# Building a grip on an archaeal KH-domain protein, one round at a time

The target is a K Homology (KH) domain-containing protein from Archaea, possibly one domain of a longer chain. KH domains are best known for binding single-stranded RNA or DNA. The binder is a 72-residue minibinder made of helices.

Target sequence: MRVERINIPKERIAPAIGAGGEVRERIEGETGVELDFDSETGLVMIKGKEENPVGLMTARDVIKAIGRGFSPEKAFGLFNEEIYLDAIDITRYSGKSKKAKTRLKGRVIGRDGKTRRLIEEYTDTSLSIYGKTVACIGFPEKVQVVREAVHMLLDGAPHSAVYNFLEEKKEEAEKPLELWK

Starting binder sequence: MTEVEKNIEMAELAIAEGRHMLATGEATDGEMQSVLNLPKKLRFHGKNSGEDTSEPVADLEEAMAALEEALA

Computed backbone of the complex, before any changes:
């Protein structure tokens, strides 16, 4: 029996369990692990057989996604092994300044959530801006596009430059039939 | 133990499980594919973390390629 340990913000423990335990039960059922939550510390223990490393890793990623602010429904996308989770630490750009962190988070979200929504639509990903991270769920090639777009925003690039970059990458990915060259 | 080191250890367990599945013939194609996908995830996370995982991940990918070839 292996035990993986992950800490998430204490306030995310309740979403990770679900109102009647349904989120915990879904994760345990999909992955074959046993989950143990400590609401006072934010510790999550993921217990699984050594023969089930895939289940252990998947459950850890789902819990991590919920801890990064994703709803359980979005985090459940990670049950698909082709779907990846990535997180970018905003403090690498803001340093210790709360004002800078808040401003940079605002750049990624955009007015009325426009920038986040456009990134998600161009790349077919889900984003969560929570605490000190920008997290992304999606196919790995798309997640890397999101990663670059977010880095541009955190570096202060104009939003128009970011949107042009996203459009160029979407067009490159949609070039069909290179296989019949 | 770092998160990267934990992930490498999990991948080693996955390779051992893949060898067991091959020897017994008891796994479904889906179960085997799940095991074979794990090193790709580790390379992705290592790349994005900035840690040099190139040598350990390459060793795992070689073992996984041998498993895939044995299945064909």
């Amino acid at each position: 029996m292996r035990v993986e340990r992950i800490n998430i913000p204490k306030e995310r423990i309740a979403p990770a369990i679900g109102a009647g335990g349904e989120v915990r039960e879904r994760i345990e059922g999909e992955t074959g692990v046993e989950l143990d939550f400590d609401s006072e510390t934010g510790l999550v223990m993921i217990k699984g057989k050594e023969e089930n490393p895939v289940g252990l890793m998947t459950a850890r990623d789902v819990i991590k996604a919920i801890g990064r602010g994703f709803s359980p429904e979005k985090a459940f996308g990670l049950f698909n092994e082709e779907i990846y989770l990535d997180a970018i630490d905003i403090t690498r750009y803001s340093g210790k300044s709360k004002k800078a962190k808040t401003r940079l988070k605002g750049r990624v979200i955009g007015r009325d959530g426009k920038t986040r929504r456009l990134i998600e639509e161009y790349t077919d990903t889900s984003l969560s801006i929570y605490g000190k991270t920008v997290a992304c769920i999606g196919f790995p090639e798309k997640v890397q596009v999101v990663r670059e777009a977010v880095h541009m925003l955190l570096d202060g690039a104009p939003h128009s430059a970011v949107y042009n970059f996203l459009e160029e990458k979407k067009e490159e990915a949609e070039k069909p039939l290179e296989l019949w060259k | 133990m770092t998160e990267v080191e934990k992930n490498i250890e999990m991948a080693e367990l996955a390779i051992a499980e893949g060898r067991h599945m091959l020897a017994t013939g008891e796994a479904t194609d889906g179960e085997m594919q799940s095991v074979l996908n794990l090193p790709k995830k580790l390379r992705f996370h290592g790349k994005n973390s900035g840690e040099d995982t190139s040598e350990p991940v390459a060793d795992l990918e070689e073992a996984m390629a041998a498993l895939e070839e044995a299945l064909a």

The structures and the binding outcomes below are all computed predictions; nothing here has been measured in a laboratory.

The site on the target mixes several surfaces. One helix offers Pro53, Val54, Leu56 and Met57, a mostly greasy patch, with Arg60, Asp61 and Lys64 further along. Glu50, Glu51 and Glu81 bring negative charge nearby, and Arg2 brings positive charge. At the other end, Tyr84 and Asp86 lie near Pro140, Val143, Gln144 and Arg147.

The starting binder meets this with two helices. On helix 1, Glu3 forms a salt bridge with target Lys64, Asn7 hydrogen-bonds to Arg60, Glu9 pairs with Arg2, and Met10, Leu13 and Ala14 lie against the greasy patch. On helix 2, Ser34 and Leu38 meet the same patch from another side, Lys41 reaches Met57 and Tyr84, and Phe44 and Asn48 cover the far end.

Each round changes the working design, which is replaced only when a variant is predicted to be better.

## Round 1: A14R + E17R

Does A14R + E17R strengthen how the binder holds onto the target? No, binding is predicted to get weaker, and the starting design stays in place. Both positions are on helix 1: Ala14 rests on target Pro53, and Glu17 lies against Glu51. The model can't place the double mutant reliably, so there are no new contacts to read. One possible reason is that a long, charged arginine suits the snug spot beside Pro53 poorly, but the two mutations aren't separated here.

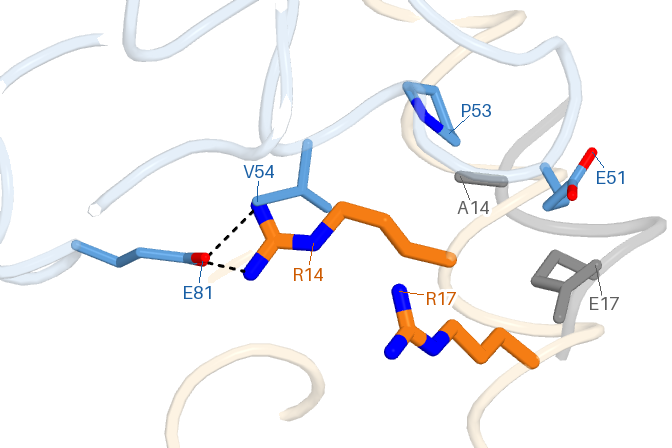
A14R and E17R on the binder, with target residues Glu51, Pro53, Val54 and Glu81; the old side chains are gray, the new ones orange and the target's residues blue. Dashes in these pictures mark polar contacts in a single prediction; the text goes by what most predictions agree on, which may be fewer bonds.

## Round 2: E3R + E17K + S34P + K40E

What's the verdict on E3R + E17K + S34P + K40E? Neutral: predicted binding is about unchanged, so the working design stays as it is. Arg3 gives up Glu3's salt bridge with target Lys64 and sits near the like-charged Arg60. Pro34 still touches Val54 but loses Ser34's hydrogen bond to Glu81. Lys17 keeps the contact with Glu51, and residue 40 only grazes Tyr84 in either form. Lost polar contacts would usually hurt, and the contacts don't show what offsets them.

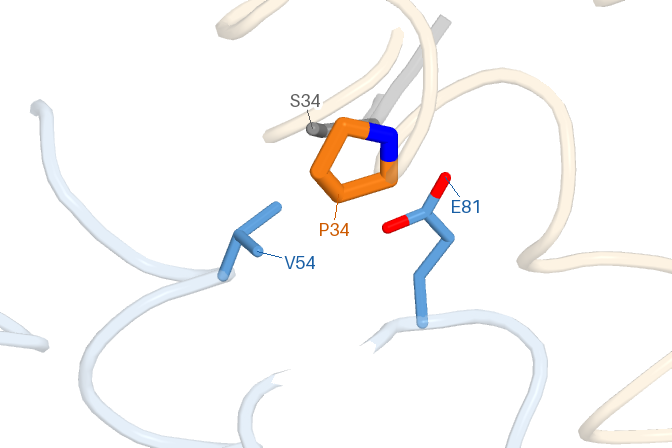
S34P on the binder, with target residues Val54 and Glu81.

## Round 3: A11S

Please excuse the basic question, but what does A11S do to affinity for the target? It leaves it about the same, by prediction, and the mutation isn't kept. Residue 11 is on helix 1 but has no steady contact with the target, either as alanine or as serine. A small change away from the contact surface plausibly has little to act on.

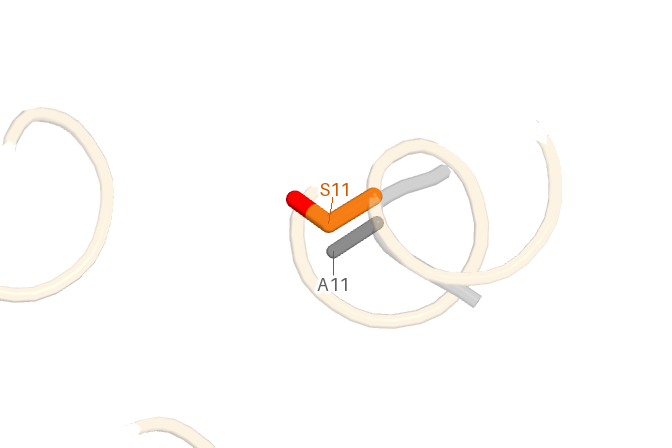
A11S on the binder, where no target residue is close enough to be drawn.

## Round 4: L38I

Does L38I strengthen how the binder holds onto the target? Yes, the model expects stronger binding, and L38I joins the working design. Leu38 on helix 2 touches target Met57; Ile38 touches Pro53 and Val54 as well. Nearby, Lys41 now packs against Glu81 and its side chain hydrogen-bonds to that residue's backbone. The likely reason is fuller greasy contact with the Pro53–Met57 patch.

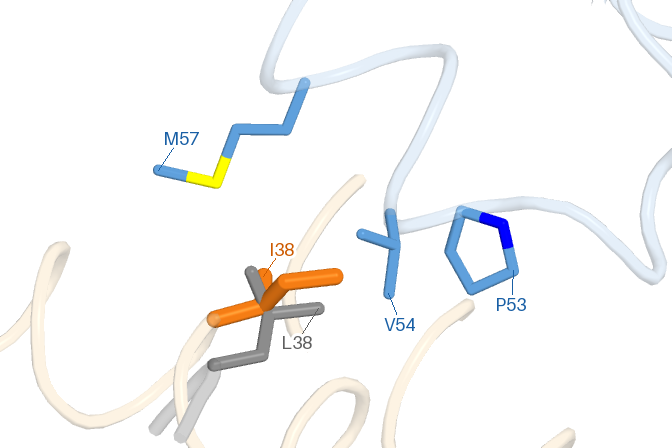
L38I on the binder, with target residues Pro53, Val54 and Met57.

## Round 5: V35E + K40E

What's the verdict on V35E + K40E? Unfavourable, with far weaker binding predicted, so neither mutation is kept. Val35 lightly touches target Val54, and Lys40 lightly touches Tyr84. The variant has no reliable predicted placement. K40E was tolerated within the round 2 combination, which turns suspicion towards V35E: a charged side chain is a poor match for a greasy neighbour such as Val54. That remains an inference, since V35E isn't tried alone.

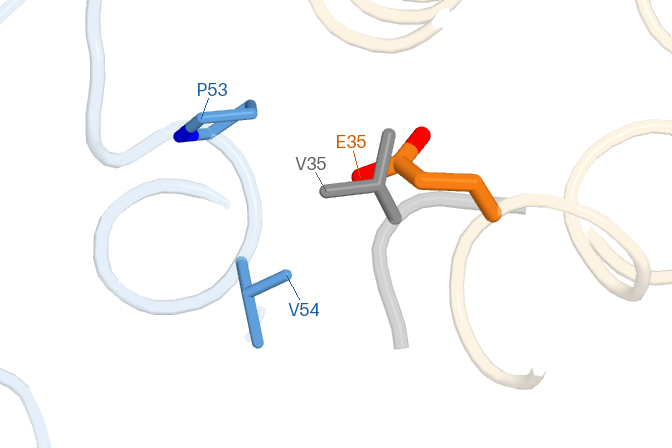
V35E laid onto the earlier design's pose, with target residues Pro53 and Val54.

## Round 6: A14E

And what does A14E, on its own, do to affinity for the target? It reduces it sharply, according to the prediction, and Ala14 stays. This is the same helix 1 position as in round 1, where alanine rests on target Pro53. Again the model finds no dependable placement. Because this is a single mutation, the loss belongs to it. Glutamate is both larger than alanine and charged, and either property could be unwelcome against Pro53.

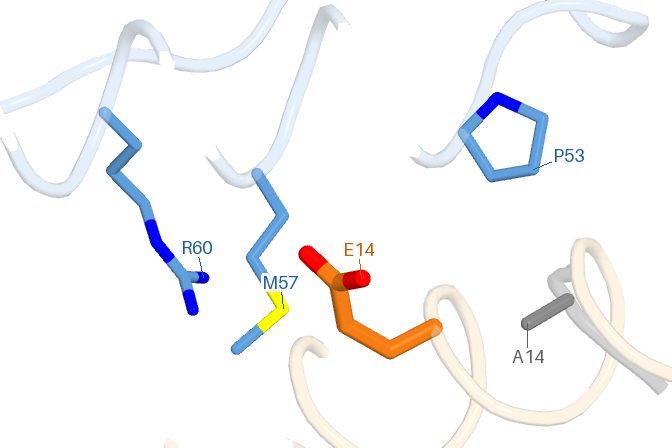
A14E laid onto the earlier design's pose, with target residues Pro53, Met57 and Arg60.

## Round 7: F44W + A63V

Does F44W + A63V strengthen how the binder holds onto the target? Yes, predicted binding is far stronger, and both mutations enter the working design. Phe44 on helix 2 packs on target Tyr84, Pro140, Val143 and Gln144. Trp44 keeps the first three and adds Asp86, while the contact with Gln144 drops out. Residue 63, on helix 3, has no steady target contact before or after. The larger aromatic surface of tryptophan is the likelier source of the gain, though the pair isn't split.

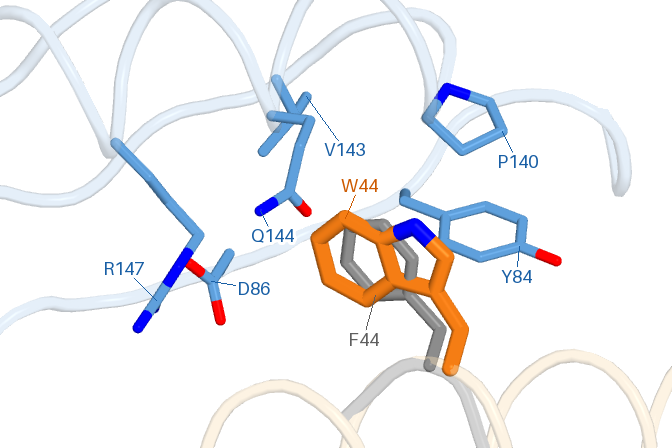
F44W on the binder, with target residues Tyr84, Asp86, Pro140, Val143, Gln144 and Arg147.

## Round 8: K41R + W44M

What's the verdict on K41R + W44M? Unfavourable: the model predicts far weaker binding, and the working design keeps Lys41 and Trp44. Lys41 packs on target Met57, Glu81 and Tyr84, and its side chain hydrogen-bonds to the backbones of Glu81 and Ile83. Trp44 covers Tyr84, Asp86, Pro140 and Val143. The variant can't be placed with confidence. Methionine lacks tryptophan's broad aromatic face, which may matter here, but K41R could share the blame.

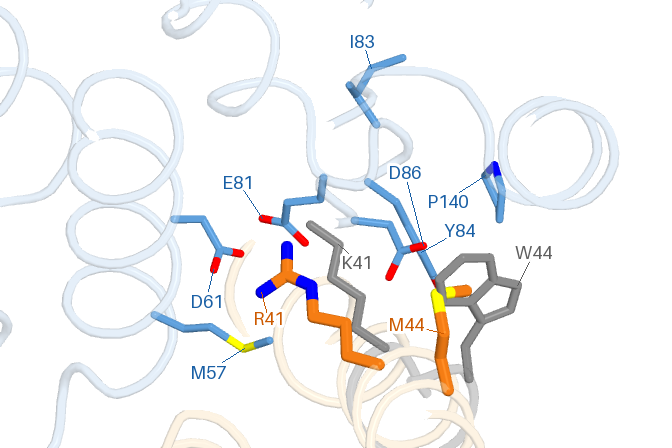
W44M and K41R laid onto the earlier design's pose, with target residues Met57, Asp61, Glu81, Ile83, Tyr84, Asp86 and Pro140.

## Round 9: E9Q + I38L + P39I + G46L

What does the combination E9Q + I38L + P39I + G46L do to affinity for the target? It raises it by a large margin, by prediction, and all four mutations are carried forward. Gln9 replaces Glu9's salt bridge with target Arg2 by a hydrogen bond. Leu38 returns, now touching the same Pro53, Val54 and Met57 as Ile38 did. Residues 39 and 46 have no steady target contact in either form. Elsewhere, Lys41 gains a salt bridge with Asp61, while His45 loses its contacts with Leu85 and Asp86. The contacts don't reveal which mutation drives the improvement.

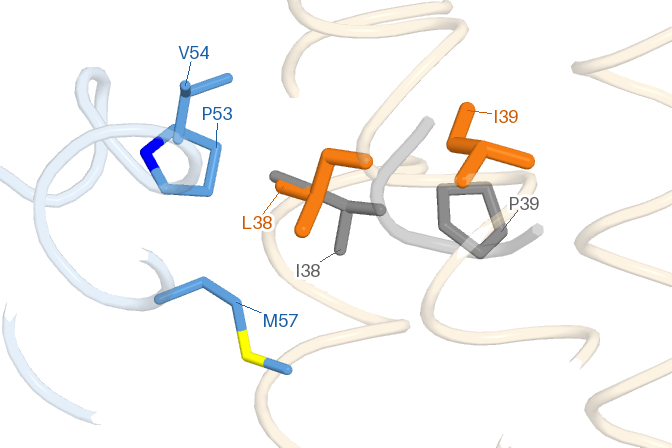
I38L and P39I on the binder, with target residues Pro53, Val54 and Met57.

## Round 10: E17S + S34H + L38Y + H45I

Does E17S + S34H + L38Y + H45I strengthen how the binder holds onto the target? No, predicted binding becomes far weaker, and none of the four is kept. Tyr38 gains a hydrogen bond to target Asp61 but loses Pro53 and Val54. Ser17 keeps Pro53 and loses Glu51, His34 retains the hydrogen bond to Glu81, and residue 45 makes only light contact throughout. On helix 1, the hydrogen bonds from Lys6, Asn7 and Gln9 all disappear. Trading greasy contact for a polar one at position 38 may contribute, but the four changes can't be told apart.

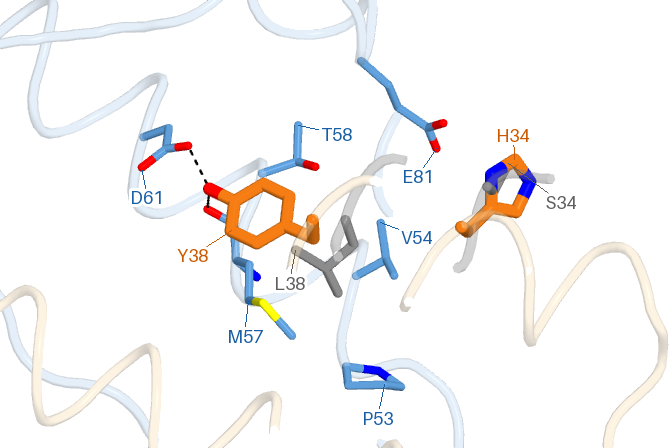
L38Y and S34H on the binder, with target residues Pro53, Val54, Met57, Thr58, Asp61 and Glu81.

## Round 11: L13M + V35A

What's the verdict on L13M + V35A? Neutral, with predicted binding about unchanged, so the working design stands. Leu13 on helix 1 packs on target Arg2 and Glu50; Met13 keeps Arg2 and swaps Glu50 for Leu56. Ala35 touches Val54 as lightly as Val35 did. Both replacements are uncharged and nonpolar, which probably explains why so little changes.

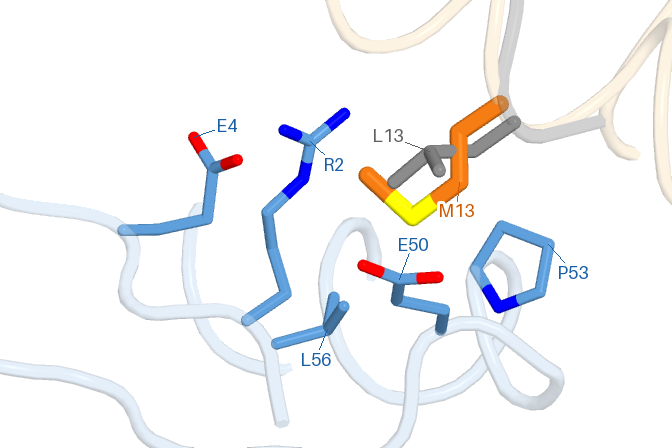
L13M on the binder, with target residues Arg2, Glu4, Glu50, Pro53 and Leu56.

## Round 12: N7Q + E17K

What does N7Q + E17K do to affinity for the target? It leaves it roughly alone, the model suggests, and neither mutation is adopted. Gln7 loses Asn7's hydrogen bond to target Arg60 and only brushes against it, while Glu3 picks up a salt bridge with that same arginine. Lys17 still packs on Glu51 and Pro53, and its side chain adds a hydrogen bond to Glu51's backbone. The new polar contacts may simply balance the lost one.

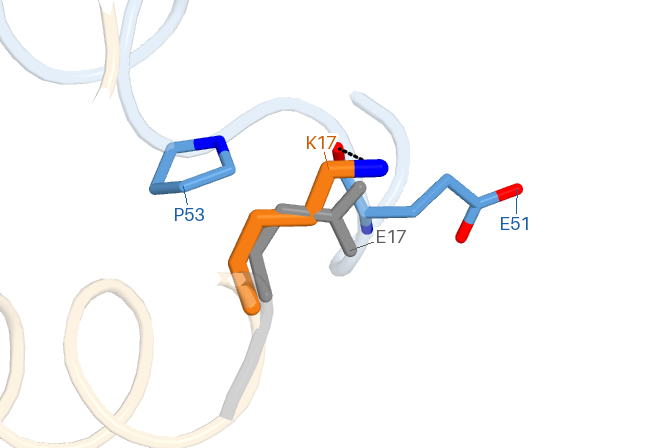
E17K on the binder, with target residues Glu51 and Pro53.

## Round 13: N7D + L13I

Does N7D + L13I strengthen how the binder holds onto the target? No, predicted binding stays about where it was, and the working design is kept. Asp7 turns the hydrogen bond with target Arg60 into a salt bridge. Ile13 keeps Arg2 and exchanges Glu50 for Pro53. Opposite charges should suit each other at position 7, yet no net benefit appears, and the contacts don't say why.

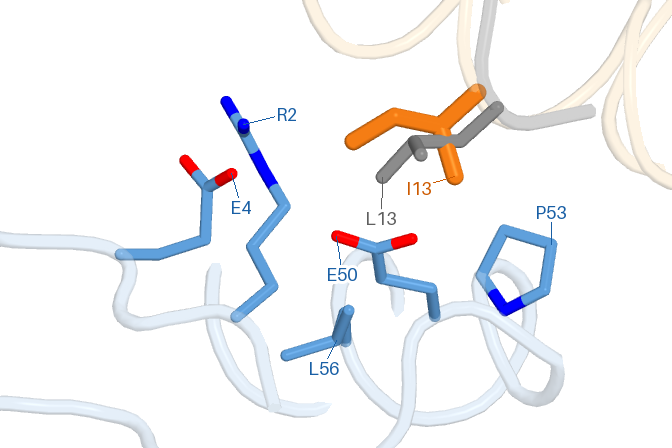
L13I on the binder, with target residues Arg2, Glu4, Glu50, Pro53 and Leu56.

## Round 14: N7A + Q9K + L13F + W44R

What's the verdict on N7A + Q9K + L13F + W44R? Unfavourable, with far weaker binding predicted, and all four are dropped. Asn7 and Gln9 hydrogen-bond to target Arg60 and Arg2, Leu13 packs on Arg2 and Glu50, and Trp44 spans Tyr84, Asp86, Pro140, Val143 and Arg147 while hydrogen-bonding to Gln144. The model gives no trustworthy placement for the variant. Arginine in place of tryptophan loses a large aromatic surface, a plausible part of the damage, but no single mutation can be held responsible.

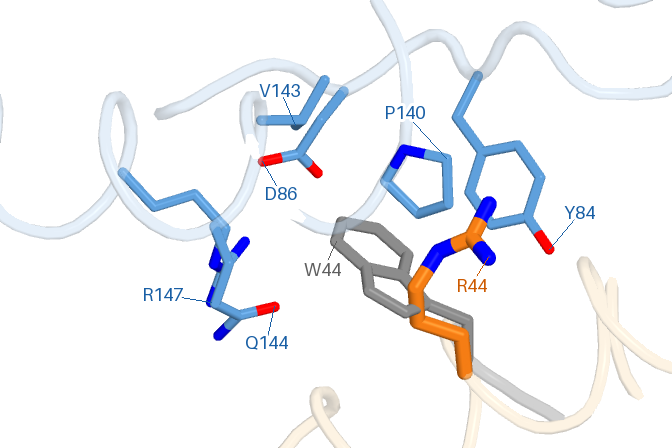
W44R laid onto the earlier design's pose, with target residues Tyr84, Asp86, Pro140, Val143, Gln144 and Arg147.

## Round 15: K6H + N7K + A14R + Q33I

And what does K6H + N7K + A14R + Q33I do to affinity for the target? It reduces it greatly, by prediction, so the working design is unchanged. His6 trades a hydrogen bond to the backbone of target Arg5 for one to Glu4. Lys7 loses the hydrogen bond to Arg60 and sits near its like charge. Arg14 does pack on Pro53, but Met10 loses Pro53 and Glu4, Gln9 loses Arg2, and Ile33 has no steady contact. Charge repulsion at Arg60 may contribute, though the mutations arrive together.

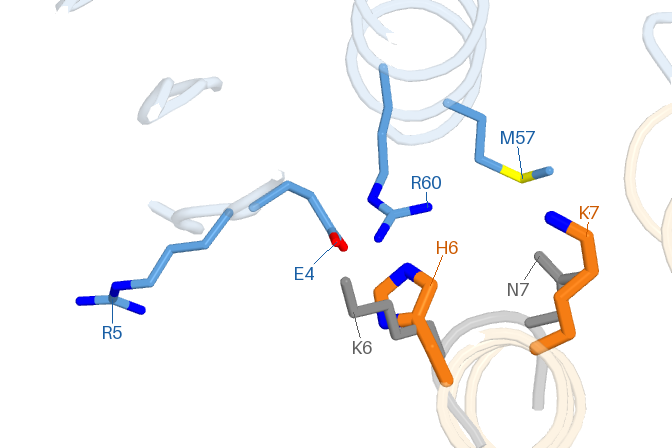
K6H and N7K on the binder, with target residues Glu4, Arg5, Met57 and Arg60.

## The best design, and what this target wants

The best design overall is the one from round 9. It differs from the start by E9Q, P39I, F44W, G46L and A63V, with leucine back at position 38, and its predicted binding is far stronger.

Final binder sequence: MTEVEKNIQMAELAIAEGRHMLATGEATDGEMQSVLNLIKKLRWHLKNSGEDTSEPVADLEEVMAALEEALA

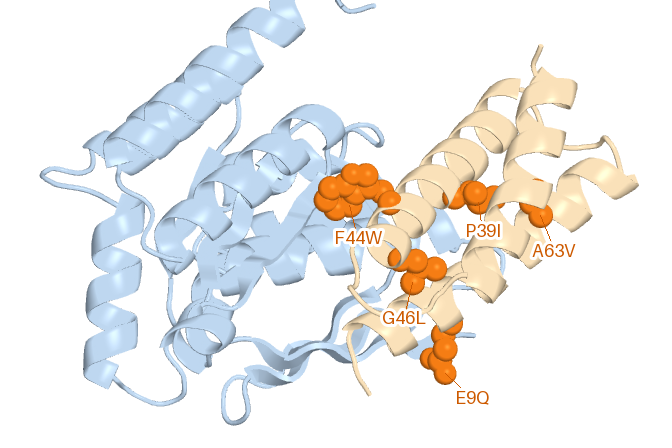
The whole final complex, with the target in pale blue, the binder in pale orange and the side chains that differ from the start as orange spheres.

The predictions favor a binder that covers both ends of the site. At the far end, position 44 favors a large aromatic side chain: tryptophan arrives with a large gain, and both combinations that replace it with methionine or arginine fail badly. Beside it, Lys41 reaches target Asp61 and the Ile83–Tyr84 stretch, and is worth keeping, though K41R was tried only alongside W44M.

Against the Pro53–Met57 patch, position 38 favors a greasy, branched side chain. Leucine and isoleucine both appear in improved designs, while tyrosine appears only in a poor combination. Position 14 favors small alanine: glutamate alone is very damaging, and arginine appears in two losing combinations. Position 35 accepts valine or alanine, while glutamate is suspect. Position 13 tolerates leucine, methionine or isoleucine; phenylalanine remains doubtful.

Around the target's arginines, position 7 favors a polar or negative side chain near Arg60. Asparagine, glutamine and aspartate hold up, while lysine and alanine occur only in losing combinations. Gln9 serves well beside Arg2, and lysine there is a risk. Position 17 is more forgiving, with glutamate and lysine both workable near Glu51.

Above all, the predictions advise against putting charge into the tight, greasy contacts, and against giving up the broad aromatic surface at position 44.